# Shaping a minibinder against a bacterial DUF1934 domain-containing protein

Target sequence: MTPRRAVVELELISRIDQDGDCTETRTFARGELTRLRDSVTLAYREPDGDSRTQIRLSENGQALIHRTGEFSGRIPVCPGEWAEFLYHTPYGDLELACEGLELLLEEENTAGQLVLRYRIGTPDGDIISENHITIIYKESAN

Starting binder, a 79-residue minibinder: SGKFLKVLFKVLRKLKKKYPEVSEEDQFYLLHKFQEEYEPEIEKKAKENGLSPKEYANIVAEKFFEKEFKEIFEEIKSQ

Co-folded model of the target and the binder:
Amino acid sequence: MTPRRAVVELELISRIDQDGDCTETRTFARGELTRLRDSVTLAYREPDGDSRTQIRLSENGQALIHRTGEFSGRIPVCPGEWAEFLYHTPYGDLELACEGLELLLEEENTAGQLVLRYRIGTPDGDIISENHITIIYKESAN
Amino acid sequence: SGKFLKVLFKVLRKLKKKYPEVSEEDQFYLLHKFQEEYEPEIEKKAKENGLSPKEYANIVAEKFFEKEFKEIFEEIKSQ
Repeated sequence: MTPRRAVVELELISRIDQDGDCTETRTFARGELTRLRDSVTLAYREPDGDSRTQIRLSENGQALIHRTGEFSGRIPVCPGEWAEFLYHTPYGDLELACEGLELLLEEENTAGQLVLRYRIGTPDGDIISENHITIIYKESAN
Repeated sequence: SGKFLKVLFKVLRKLKKKYPEVSEEDQFYLLHKFQEEYEPEIEKKAKENGLSPKEYANIVAEKFFEKEFKEIFEEIKSQ
């Protein structure tokens, strides 16, 4: 089965809650949607110019957030489960963990909305943040 | 080495609001500098001061990060 790719315009709304201290950011980007039989991947370049992010949502209800660049990592988002990962920085690695809370994808024709809710913490069980990512995308007219 | 990360990130976020010009790259640099220079002695020094390790870490982190953020901010402003 051949992968289906499309260029998309996307709006990323990121809300991070840390002990009741909430920060929200909104970013617009142009990216690529790749659809396979068992997964959907959104890929885009961060506004800083050199970092790239891929978000793969699998039909089994798990996601992977893969950031590349000077700050990089592969963040497994597994609902109801804690999974450890390394966050790589130019100054060294951080040992972190992620617990998935909610993964939703709603699609209508050439547009869609992806919602990811997850917690970032330490392997020791401390919770650092609760993150809520909403990505609204629409296939570009070419 | 991740034992105090929650404390460190909380202090860093508070200071980022006060000094928004300090980059994320500088914040991670300072975080790793704190881990190298202060974390090995936190348990011992917390005991010497009658504090839990996390309470002591918070005090030292606030002092260290505020000083470093202020220095970076002043360097940025002078350019």

The site on this DUF1934 protein includes aromatic and hydrophobic residues such as F71, Y87, Y91, L94 and I128, along with acidic ones such as D19, D21, E70 and D126. Binder helix 2 lies across target F71, Y91 and L94, helix 1 runs past target I128 and Q18, and helix 3 reaches target D126.

All structures here are computed, and each effect on binding is a judgment from a prediction model's rating of the interface, not a measurement. Every substitution is in the binder, and each variant is built on and compared with the best design so far.

## Contacts across the three helices

R13D with K54N is predicted to be damaging. Binder R13 in helix 1 rests against target Q18, and K54 in helix 3 forms a salt bridge with target D126. The variant cannot be placed reliably, so its contacts are unknown. Removing positive charges and adding a negative one plausibly suits this acidic surface poorly, though neither substitution can be blamed alone.

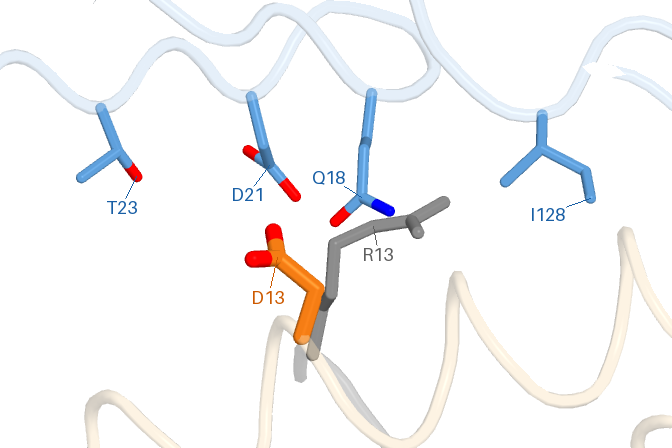
R13D near target Q18, D21 and I128, with the old side chain in gray, the new one in orange and target residues in blue. Here and below, any dashes link polar atoms that lie close in one sampled model; a bond that most other predictions lack is treated as absent in the text.

H32S with K54R gives a predicted loss. Binder H32 in helix 2 lies against target T89, Y91, G92 and L94 and hydrogen bonds to the G92 backbone. Arginine keeps the charge at position 54, whereas serine gives up a whole ring. That makes serine the likelier cause, but there is no dependable pose to check.

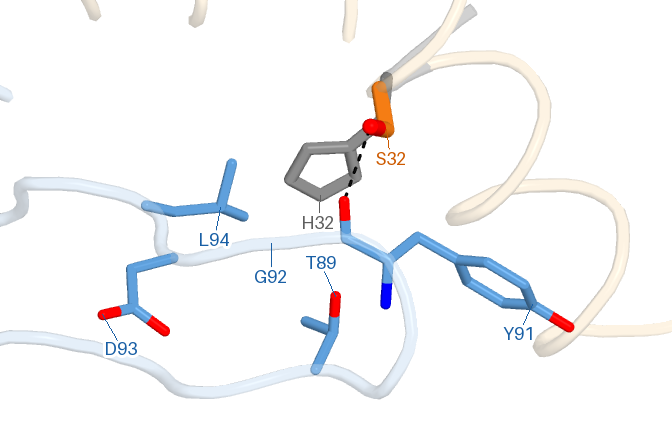
H32S beside target T89, Y91, G92, D93 and L94.

K6R with F28Y is predicted to be tolerated. Binder K6 in helix 1 touches target D126 and I127, hydrogen bonding to the I127 backbone, while F28 in helix 2 sits among target F71, Y87, T89 and L94. Both substitutions are conservative, which fits the result, although the variant's placement is uncertain. Neither is kept.

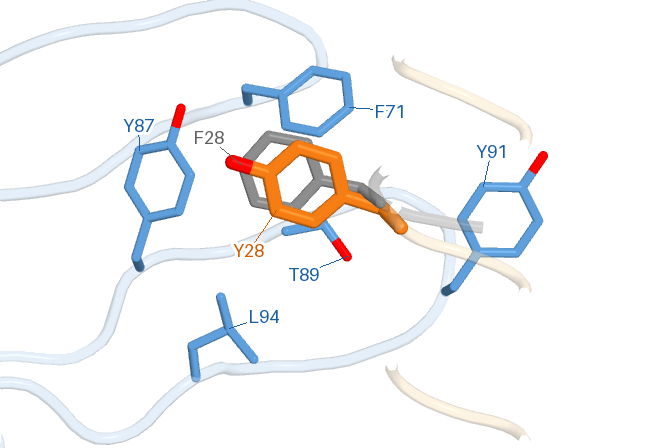
F28Y among target F71, Y87, T89, Y91 and L94.

With L5E and H32Y, predicted binding is reduced. Binder L5 in helix 1 leans on target T122, and glutamate puts a charge in place of that hydrophobic contact. Tyrosine enlarges the ring facing target Y91 and G92. No trustworthy pose emerges, and either substitution could be responsible.

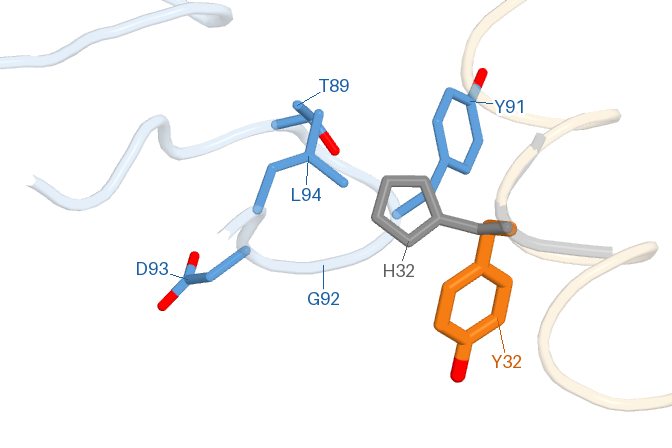
H32Y near target Y91, G92 and L94, with the variant laid onto the earlier design's pose.

## Helix 2 and the surface around target F71, Y91 and L94

E25L with L31H is predicted to be damaging. Binder E25 contacts target F71, and L31 only grazes target L94. A polar histidine may be a poor neighbour for that leucine, or position 25 may need a polar group. The model does not settle on a pose, leaving both possibilities open.

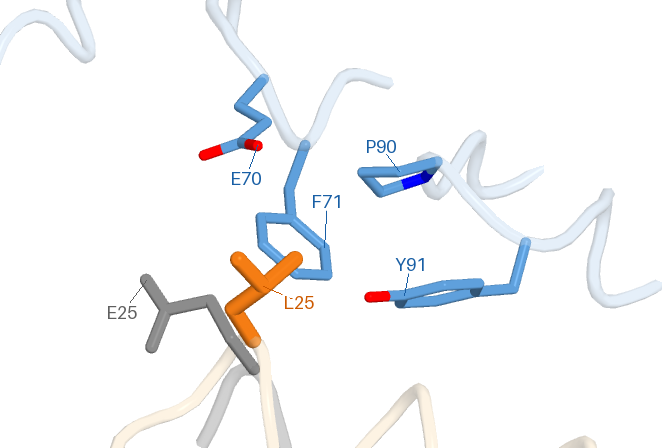
E25L near target E70, F71, P90 and Y91.

L31F leaves predicted binding unchanged. The phenylalanine makes no lasting contact with the target. Elsewhere, binder R13 gains a hydrogen bond to target T23, and binder E24 pairs with target R67 and touches F71. However, binder H32 loses its hold on target T89 and G92, so these shifts may cancel out. Leucine stays.

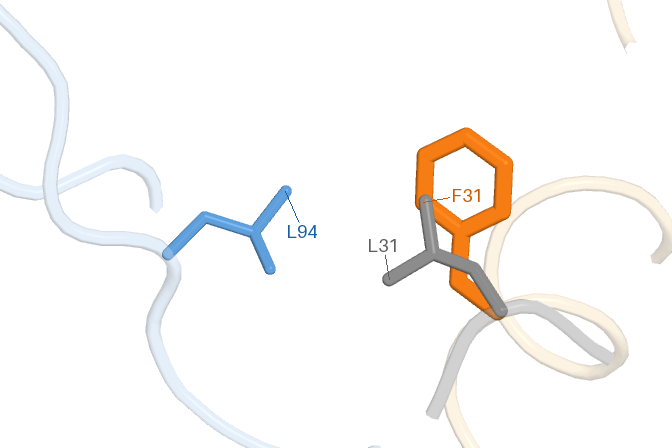
L31F beside target L94.

F28H on its own is a predicted loss. Histidine keeps a ring at this binder position, but a smaller and more polar one. The variant has no reliable pose, though it is reasonable to infer that target F71, Y87 and L94 prefer a broader hydrophobic face.

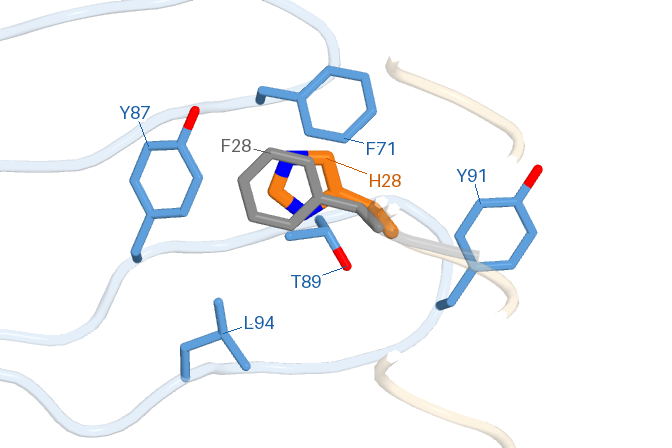
F28H among target F71, Y87, T89, Y91 and L94.

F28V reduces predicted binding, and its placement is also uncertain. Valine is hydrophobic, but it is short, branched and less favourable in a helix. Taken with the histidine result, this suggests that binder position 28 needs a large ring to span its target neighbours.

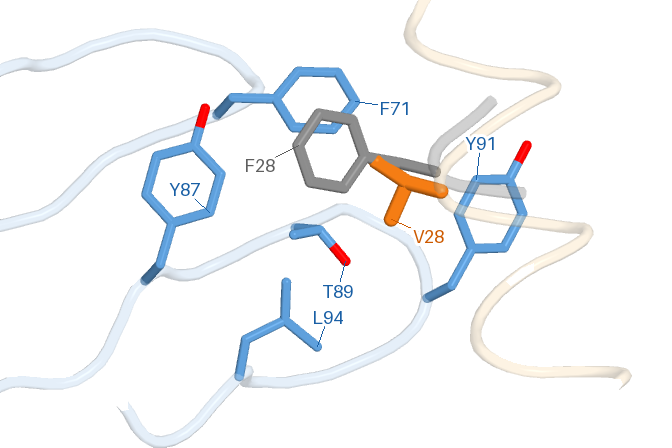
F28V with target F71, Y87, T89, Y91 and L94.

F28Y with H32F produces a large predicted gain, and the pair becomes the best design so far. Binder Y28 keeps the phenylalanine's contacts and adds target Y91. Binder F32 gives up target T89 and the backbone hydrogen bond, but lies along target Y91, G92, D93 and L94. Binder L5 now reaches target L94 too.

Broader hydrophobic packing probably outweighs the lost hydrogen bond. F28Y was neutral alongside K6R, which hints that F32 matters, but neither substitution is tested alone.

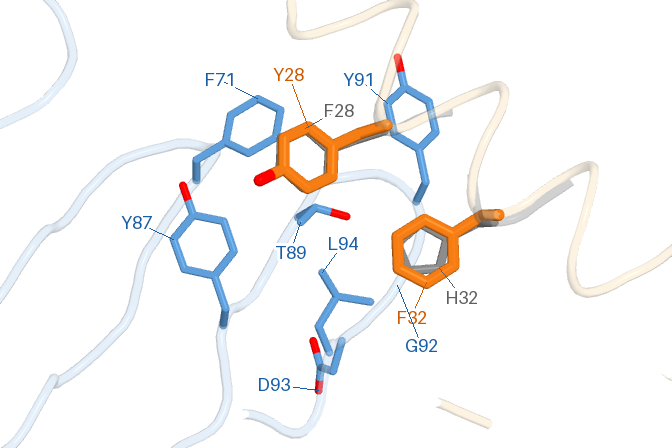
H32F and F28Y against target F71, Y87, T89, Y91, G92, D93 and L94.

E25H is predicted to be strongly advantageous and is carried forward. In the best design so far, binder E25 touches target F71 and Y91 but sits close to the like charge of target E70. Histidine keeps that packing and hydrogen bonds to both E70 and Y91. Replacing repulsion with hydrogen bonding is the likely benefit. Binder E24 also picks up target F71, while binder R13 loses contact with target D21.

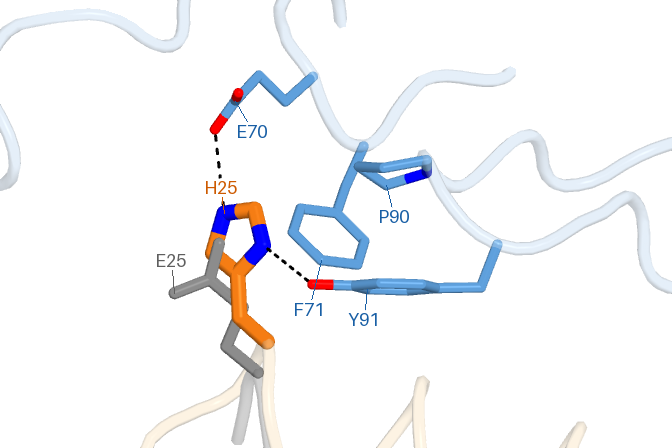
E25H beside target E70, F71, P90 and Y91.

## Helix 1 and the acidic loops

K3R with K6N is predicted to be tolerated and is not kept. Binder position 3, in a loop, barely reaches the target with either side chain. Binder N6 loses the lysine's contacts with target I127, but touches D126 and I128 and makes a backbone hydrogen bond with Q18. Binder K10 gains a salt bridge to target D19. One set of polar contacts seems to substitute for another.

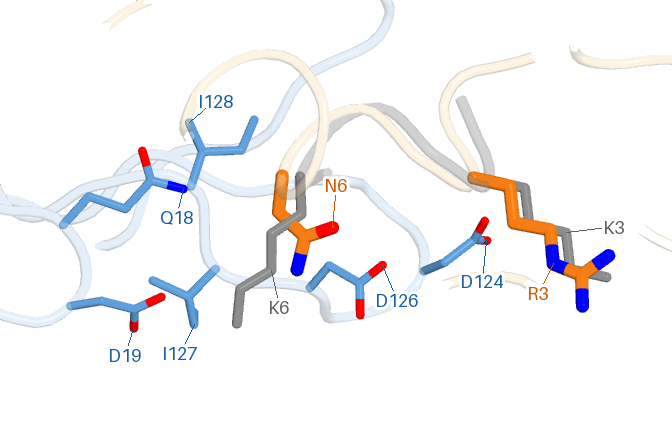
K6N and K3R near target Q18, D19, D124, D126, I127 and I128.

For K3R with K17Y, predicted binding is unchanged, and the lysines stay. Binder R3 only brushes target D124 and D126, as lysine does. Binder Y17 loses the salt bridge to target D21 and finds no stable replacement. That bridge appears dispensable here, perhaps because exposed charge pairs compete with water.

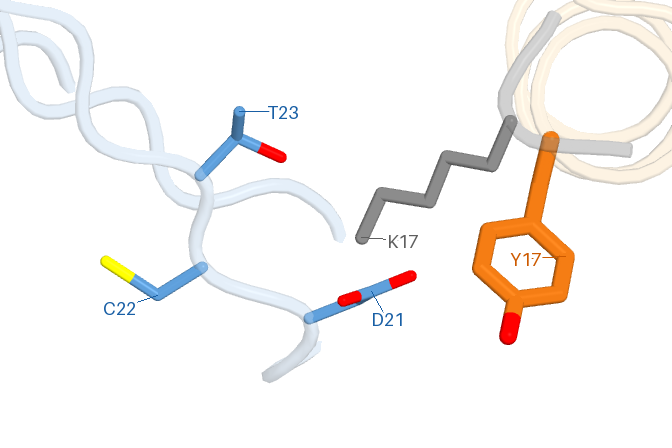
K17Y near target D21, C22 and T23.

K6I makes no appreciable difference to predicted binding and is not adopted. Isoleucine still touches target D126 but loses I127, including the backbone hydrogen bond. With arginine and asparagine also accepted in paired variants, binder position 6 looks permissive.

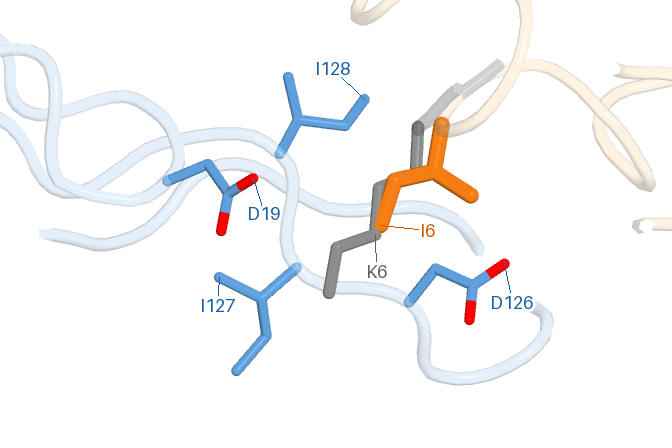
K6I near target D19, D126, I127 and I128.

L5Q causes a large predicted loss. Binder L5 nestles against target L94 and T122. Glutamine keeps T122 and adds a hydrogen bond to the target E95 backbone, but loses L94. The new bond apparently cannot pay for the missing hydrophobic contact. This fits the earlier loss with L5E, although that variant also changed position 32.

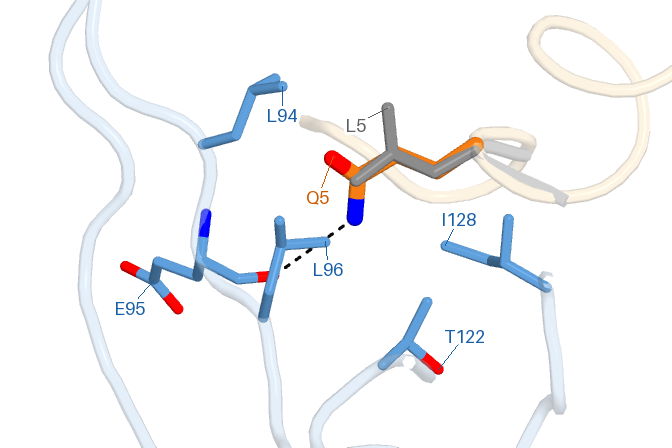
L5Q among target L94, E95, L96, T122 and I128.

## The ends of helix 2 and the edges of the site

K3L with E24L is predicted to be tolerated, and neither is retained. Binder L3 stays at the fringe of target D124 and D126, while L24 in helix 2 touches target F71 as glutamate does. Extra hydrophobicity brings no new contacts at either position, which may explain the flat result.

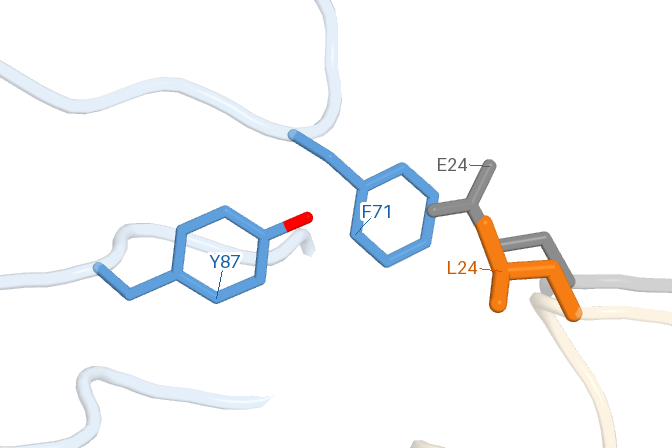
E24L beside target F71 and Y87.

E24K with Q35M improves predicted binding, making this the best design so far. Binder K24 keeps target F71 but brings a like charge near target R67, which should be unfavourable. Further along helix 2, Q35 has no consistent contact, whereas M35 packs against target L94. Binder L31 also closes onto that leucine as Y28 leaves it. Better coverage of L94 is a plausible explanation, but the two substitutions are not separated.

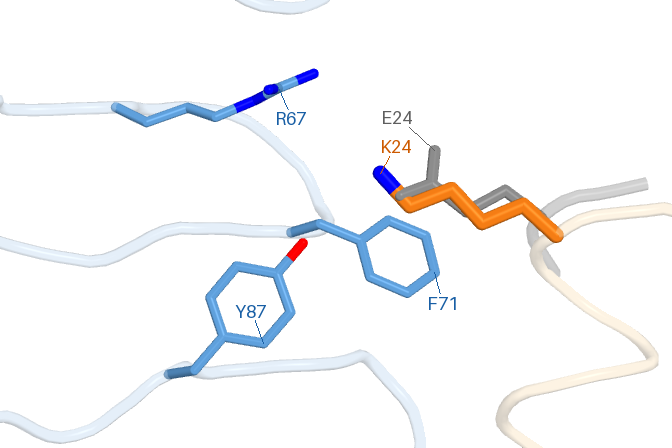
E24K near target R67, F71 and Y87.

K17L with H25Q is predicted to be severely damaging, and no reliable pose remains. The variant removes binder K17's salt bridge to target D21 and the H25 ring that engages target E70, F71 and Y91. Since losing that bridge was tolerated with K17Y, H25Q is the stronger suspect. Glutamine can hydrogen bond, but may not reproduce the ring's packing and geometry.

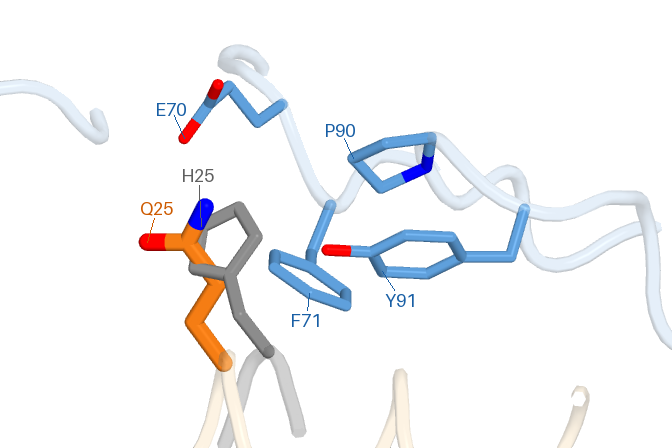
H25Q near target E70, F71, P90 and Y91, with the variant laid onto the earlier design's pose.

K10Q gives a predicted loss. Binder K10 in helix 1 hardly touches target D19, whereas glutamine hydrogen bonds to it, and binder Y28 regains target L94. These contacts do not explain the outcome. Losing a positive charge near an acidic loop is one possible reason.

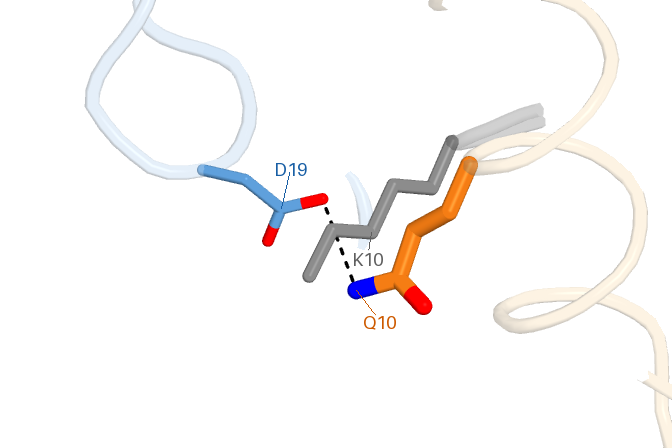
K10Q beside target D19.

## The interface as a whole

The best design overall carries E24K, E25H, F28Y, H32F and Q35M, all in helix 2. Its predicted binding is greatly improved over the start, and its interface is modelled with confidence.

Final binder: SGKFLKVLFKVLRKLKKKYPEVSKHDQYYLLFKFMEEYEPEIEKKAKENGLSPKEYANIVAEKFFEKEFKEIFEEIKSQ

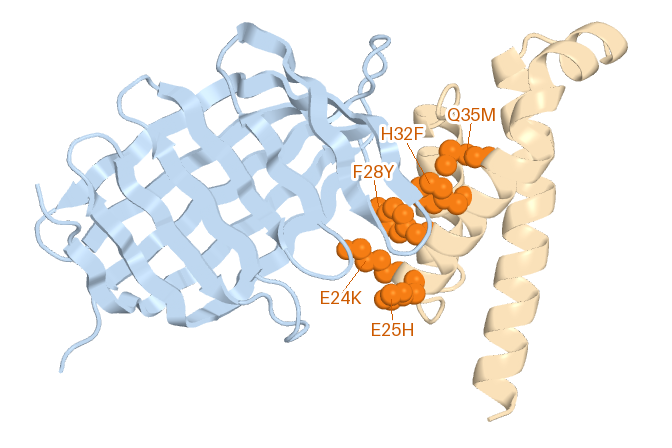
The whole final complex, with the target in pale blue, the binder in pale orange and side chains that differ from the start as orange spheres.

The predictions favor rings along binder helix 2. Position 25 does best with histidine, which packs against target F71 and Y91 while hydrogen bonding to E70 and Y91. Position 28 needs a large aromatic side chain among target F71, Y87, T89 and Y91, and tyrosine there works well with phenylalanine at 32.

They also favor hydrophobic cover for target L94, supplied by binder L5, F9, L31, F32 and M35. Around this core, binder R13, K17 and K54 pair with target D19, D21 and D126 respectively. Positive charge seems worth keeping at binder positions 10, 13 and 54, though the evidence for the latter two comes from paired substitutions. Positions 3, 6 and 24 appear flexible, and 17 accepts tyrosine.

The predictions argue against a polar residue at binder position 5, a small side chain at 28, and an acidic residue at 25 beside target E70. Above all, they favor preserving the packing around target F71, Y91 and L94, even when giving some of it up would add a hydrogen bond.